# An antibody Fv against 2-iminobutanoate/2-iminopropanoate deaminase

The target was a 2-iminobutanoate/2-iminopropanoate deaminase from the Terrabacteria group. Its binding site spanned helical surfaces, the adjoining loops and both ends of the chain.

Target sequence: MKKLLKSSKAPKAIGPYSPAIEVEGFKKIIFLSGQIPLDPETGEMVGVDIKEQAKRVLLNIQALLEEINLSLENVVKNTVFLTNLQDFSDFNEVYKEFFKEIYPARTTIEVKGLPRGSLIEIESIAVEF

Starting Fv: VH: QVQLQESGPGLVAPSQSLSITCTVSGFELILYLINWVRQPPGKGLEWLGMIFGLGKTNYNSALKSRLSISKDNSKSQVFLKMNSLHTDDTARYYCARRLREGRDYWGQGTTLTVSS VL: DIVLTQSPASLSASVGETVTITCRASGNLNNFVAWYQQKQGKSPQLLVYYTSRLVDGVPSRFSGSGSGTQYSLKINSLQPDDFGSYYCQHYDNQLWTFGGGTKLEIK

Numbering is sequential along each chain. Binder residues are marked heavy or light, and all others belong to the target. Every structure and binding effect described here was computed, not measured. Each round mutated the baseline, the best design up to that point.

## Asn69, Phe129 and the nearby helices

Round 1 introduced light N93S, where the asparagine had packed against Asn69. The N93S form was predicted to grip the target less tightly and was set aside. Serine still touched Asn69 and added a hydrogen bond to its backbone, so the contacts did not explain the decline.

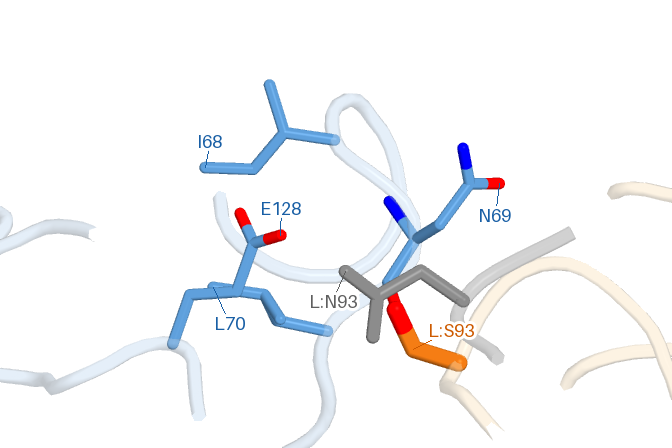
Light N93S beside target Asn69, with the old side chain gray, the new one orange and target residues blue, as in all close-ups. Each close-up shows one of several predicted models, with close polar atoms joined by dashes; a bond that most other predictions lack is treated as absent in the text.

Round 2 combined heavy L31W and K56L. The leucine had rested on Phe98, while the lysine had hydrogen-bonded to Asn69 and the backbone of Glu66 and Glu67. Given these mutations, the variant was expected to fall far short of the baseline. It could not be placed reliably on the target. Leucine cannot supply lysine's side-chain hydrogen bonds, and tryptophan may have fitted poorly, but the effects were not separated.

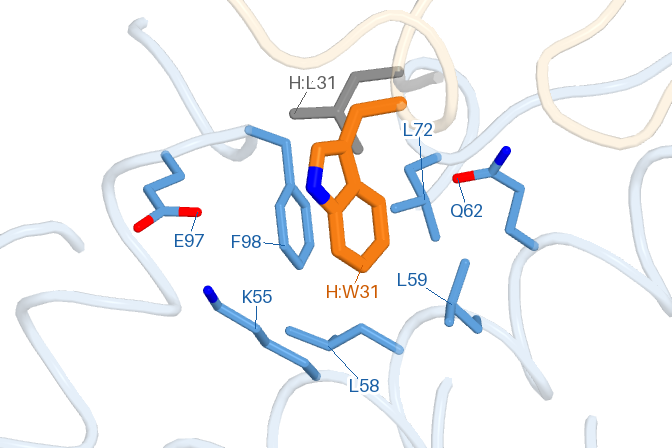
Heavy L31W near target Leu59, Gln62, Glu97 and Phe98.

Round 3 joined heavy L31G and L54Y with light N93S. Heavy Leu31 had contacted Phe98, and light Asn93 had contacted Asn69. Heavy Leu54 had lain against Gln62 and Ala63, its backbone bonded to Glu66. The variant's predicted effect was to reduce binding sharply. No dependable pose emerged. Since N93S alone had cost less, replacing one or both leucines probably contributed.

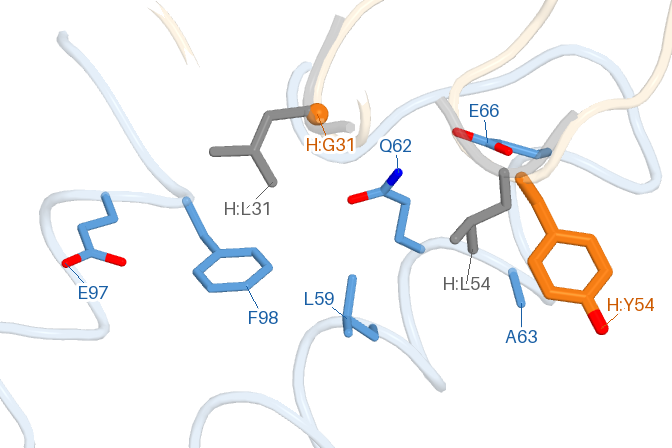
Heavy L54Y and L31G laid onto the earlier design's pose, near target Gln62, Ala63, Glu66 and Phe98.

Round 4 made light F32E, replacing a ring that had packed on Phe129. Following this mutation, the modelled complex showed impaired binding, and the baseline stood. Glutamate made no lasting contact, suggesting that Phe129 was better served by a nonpolar partner.

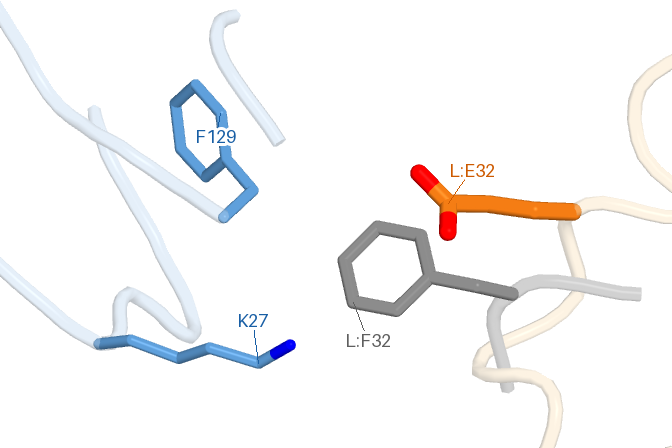
Light F32E near target Lys27 and Phe129.

Round 5 introduced heavy N58H at a residue hydrogen-bonded to Asn69. The N58H form was predicted to hold the target more tightly and became the baseline. Histidine preserved the bond, and light Gln94 gained its own to Asn69. The imidazole ring may have helped organize the polar groups around this asparagine.

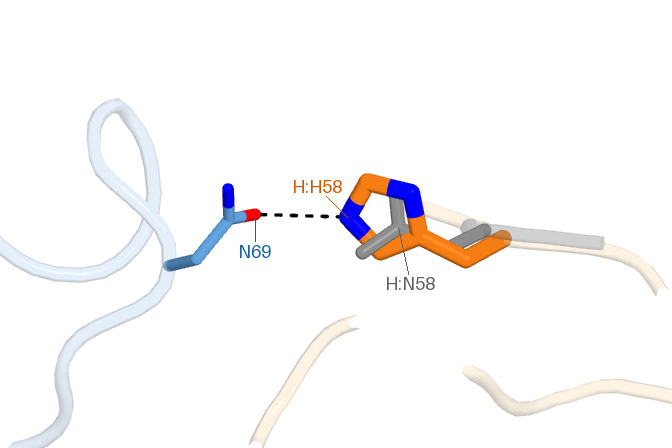
Heavy N58H beside target Asn69.

## The amino terminus, Phe98 and Glu73

Round 6 paired heavy Y32I, at a tyrosine that grazed Lys100, with light Y50W, at one that packed on Met1. With these mutations, the variant was expected to bind far more weakly than the baseline. Its placement was uncertain, leaving no contacts to interpret. Either change of shape could have unsettled the loops.

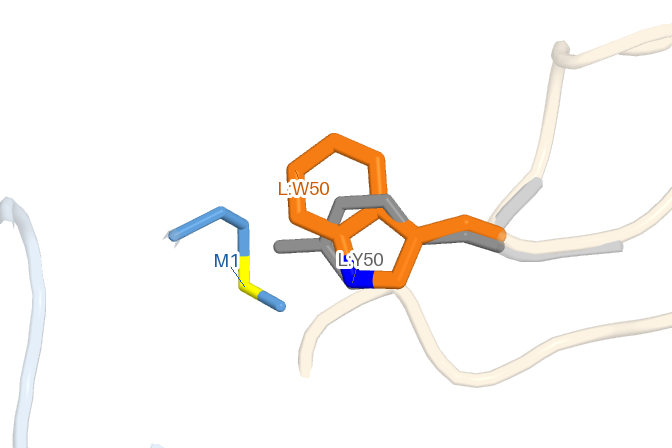
Light Y50W laid onto the earlier design's pose, beside target Met1.

Round 7 combined heavy L31F and light Y50F, whose original residues had touched Glu97 and Phe98, and Met1, respectively. The computed effect was a large reduction in binding, and the baseline remained. Both phenylalanines kept those partners, but heavy Ile30 lost its packing on Leu59. The ring at heavy position 31 may have displaced its neighbor, although the missing tyrosine hydroxyl could also have mattered.

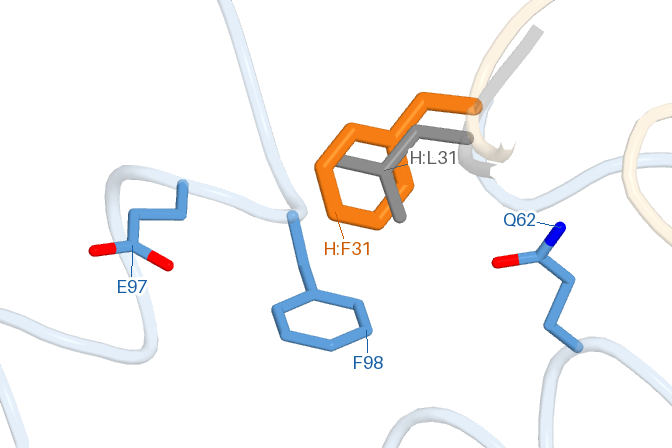
Heavy L31F near target Gln62, Glu97 and Phe98.

Round 8 brought together heavy I30Y, R100L and E101Y. The isoleucine had packed on Leu59, with a backbone hydrogen bond to Gln62. The arginine had lain against Glu73 and bonded to it through the backbone, while the glutamate had only brushed the target's Glu101 and Ile102. Following these mutations, the complex showed improved predicted binding, and all three were carried forward.

Heavy Tyr30 kept the earlier contacts and also reached Lys55 and Phe98, while heavy Leu100 preserved the arginine's contacts. Heavy Tyr101 packed on Lys2, Glu73 and Ile102, with a backbone bond to Glu73. Broader packing and the removal of an acid near target glutamates plausibly outweighed the loosening of light Tyr50 from Met1 and light Asn93 from Asn69. No single mutation could be credited.

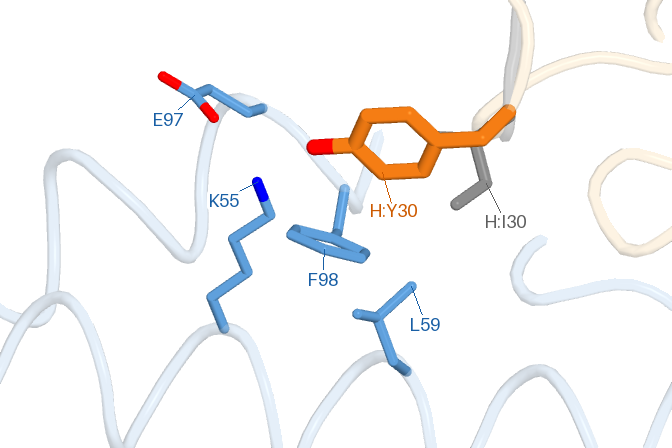
Heavy I30Y near target Lys55, Leu59, Glu97 and Phe98.

Round 9 made heavy L99Y, heavy G102R and light Y50L. The leucine had packed on Glu73, the glycine had skimmed it, and the tyrosine had lightly touched Met1 and Lys2. This form was predicted to grip the target far less tightly and was dropped. No convincing pose was found. Added bulk or the loss of a flexible glycine may have distorted CDR-H3, though the light-chain mutation could not be excluded.

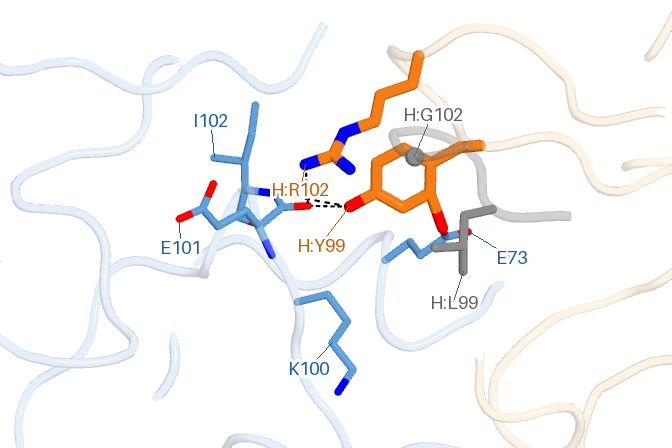
Heavy L99Y and G102R near target Glu73, Lys100, Glu101 and Ile102.

## The Glu66 helix and the surrounding loops

Round 10 combined heavy G53Y, L54R and L100H. Heavy Gly53 and Leu54 had made backbone hydrogen bonds to Glu66, the leucine also packing on Gln62, Ala63 and Glu66. Heavy Leu100 had packed and bonded against Glu73. Given these mutations, the variant was expected to fall well below the baseline in binding. The complex lacked a trustworthy pose. One possibility was that larger side chains kept the CDR-H2 backbone from approaching the helix.

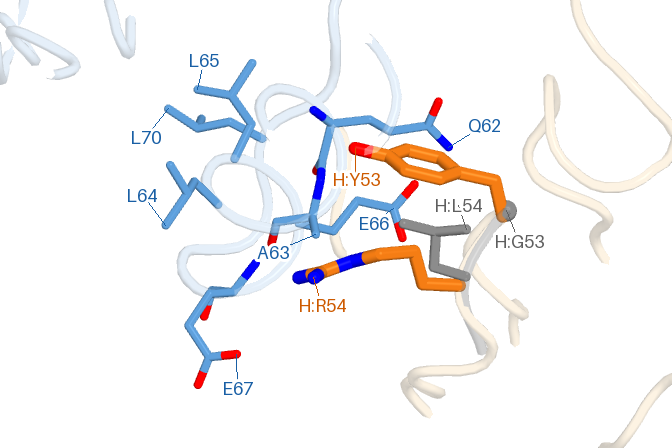
Heavy L54R and G53Y laid onto the earlier design's pose, near target Gln62, Ala63, Glu66 and Glu67.

Round 11 introduced light R53N, where the arginine had no persistent target contact. The mutation did essentially nothing to predicted binding and was not retained. Asparagine likewise stayed clear of the target, which probably explained the tolerance. A new hydrogen bond between heavy Tyr30 and Lys55 brought no evident benefit.

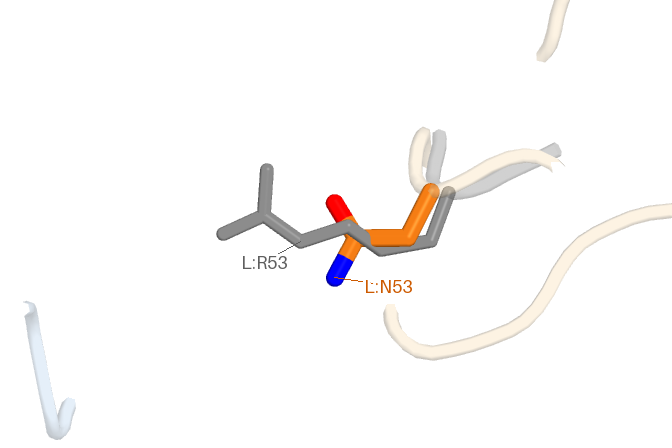
Light R53N, with no target residue close enough to be drawn.

Round 12 paired heavy L33R and L99D, replacing leucines that had grazed Ser71 and packed on Glu73, respectively. Following these mutations, the modelled complex showed improved binding, and the variant became the baseline.

Heavy Arg33 hydrogen-bonded to the backbone of Asn69, and heavy Leu100 reached Phe129. Heavy Tyr101 gained packing on Met1 and a bond to the backbone of Lys2, giving up its bond to Glu73. Heavy Tyr30 lost Lys55, and heavy Leu31 lost Glu97. Heavy Asp99 sat close to the similarly charged Glu73, normally a liability. The new arginine may have offset that charge, but neither mutation was tested alone.

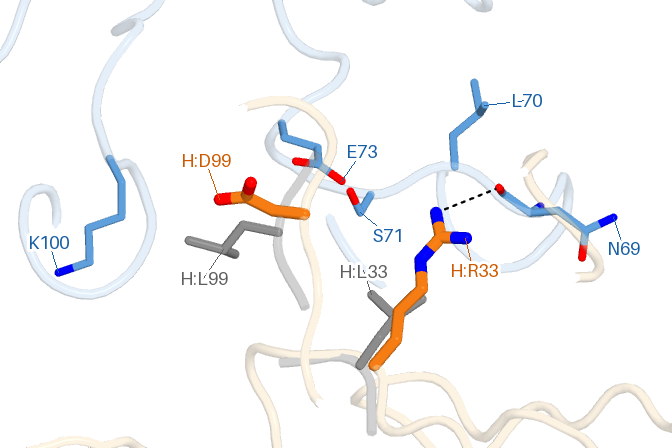
Heavy L33R and L99D near target Asn69, Ser71 and Glu73.

Round 13 made heavy Y30F and R103F. The tyrosine had packed on Leu59 and Phe98, with a backbone bond to Gln62, and the arginine had bonded to the backbone of the target's Glu101. This form was predicted to hold the target much less tightly and was discarded.

Heavy Phe30 kept Gln62 and Phe98 but lost Leu59, and heavy Phe103 found no stable partner. Heavy Leu100 lost its bond to Glu73, and heavy Tyr101 its packing on Lys2. These losses apparently outweighed the gains, which included a salt bridge from heavy Glu28 to Lys100, new packing by heavy Tyr32 and Leu100, and the separation of heavy Asp99 from Glu73.

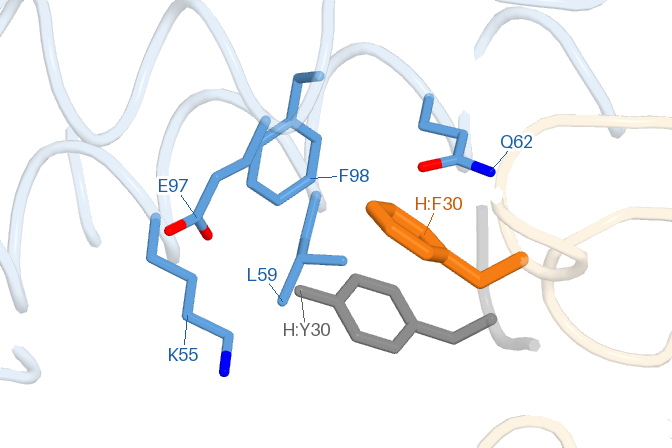
Heavy Y30F near target Leu59, Gln62 and Phe98.

Round 14 combined heavy L54Y, heavy L100I and light R53K. Heavy Leu54 had packed on Gln62, Ala63 and Glu66, heavy Leu100 on Glu73 and Phe129, and light Arg53, by now, on Met1. With these mutations, the variant was expected to fall far short of the baseline.

Heavy Tyr54 kept Ala63 and the backbone bond to Glu66, but traded packing on Gln62 and Glu66 for packing on Leu59 and hydrogen bonds to Arg56 and the Leu59 backbone. Heavy Ile100 kept the leucine's contacts, whereas light Lys53 left Met1 and heavy Tyr101 lost its bond to Lys2. An altered fit along the helix or a looser hold on the amino terminus could have been responsible.

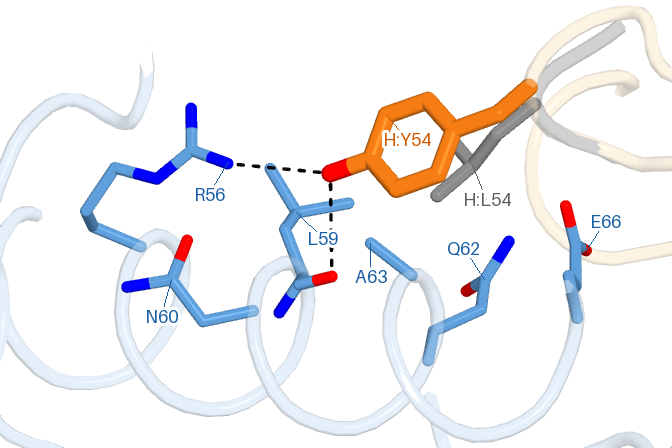
Heavy L54Y near target Arg56, Leu59, Gln62, Ala63 and Glu66.

## The resulting interface

The best design was that of round 12, carrying heavy I30Y, L33R, N58H, L99D, R100L and E101Y with the original light chain. Its interface was modelled with confidence, and it was predicted to bind far better than the starting Fv.

Final Fv: VH: QVQLQESGPGLVAPSQSLSITCTVSGFELYLYRINWVRQPPGKGLEWLGMIFGLGKTHYNSALKSRLSISKDNSKSQVFLKMNSLHTDDTARYYCARRDLYGRDYWGQGTTLTVSS VL: DIVLTQSPASLSASVGETVTITCRASGNLNNFVAWYQQKQGKSPQLLVYYTSRLVDGVPSRFSGSGSGTQYSLKINSLQPDDFGSYYCQHYDNQLWTFGGGTKLEIK

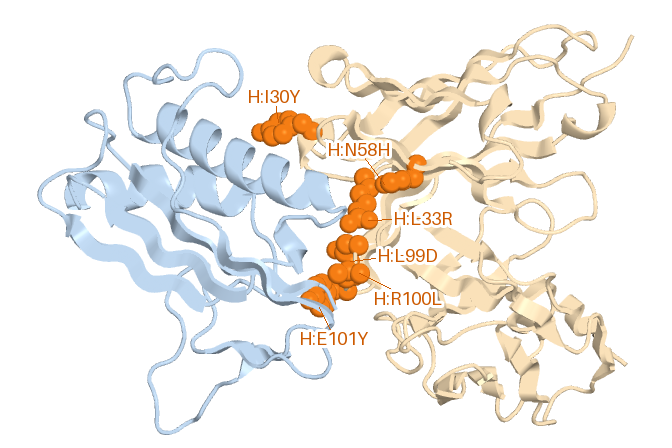
The whole final complex, with the target pale blue, the binder pale orange and side chains that differ from the start as orange spheres.

The predictions favored polar partners around Asn69, namely heavy Arg33, Lys56 and His58, supported by light Asn93 and Gln94. Along the Glu66 helix, they favored heavy Phe52 for packing, with heavy Gly53 and Leu54 bringing the backbone within hydrogen-bonding reach. Leu59 and Phe98 were well served by tyrosine at heavy position 30 beside leucine at 31.

In CDR-H3, the preferred arrangement placed heavy Leu100 against Glu73 and Phe129, heavy Tyr101 across Met1, Lys2 and Ile102, and heavy Arg103 at the backbone of the target's Glu101. Light Phe32 gave Phe129 an aromatic partner, while light Tyr50 and Arg53 covered Met1.

The clearest changes to avoid were glutamate at light position 32 and serine at light position 93, each predicted to weaken binding on its own. Every variant replacing heavy Leu31, heavy Leu54 or light Tyr50 also fared far worse, though always with other mutations present. An added hydrogen bond did not by itself ensure better predicted binding, particularly when established packing was lost.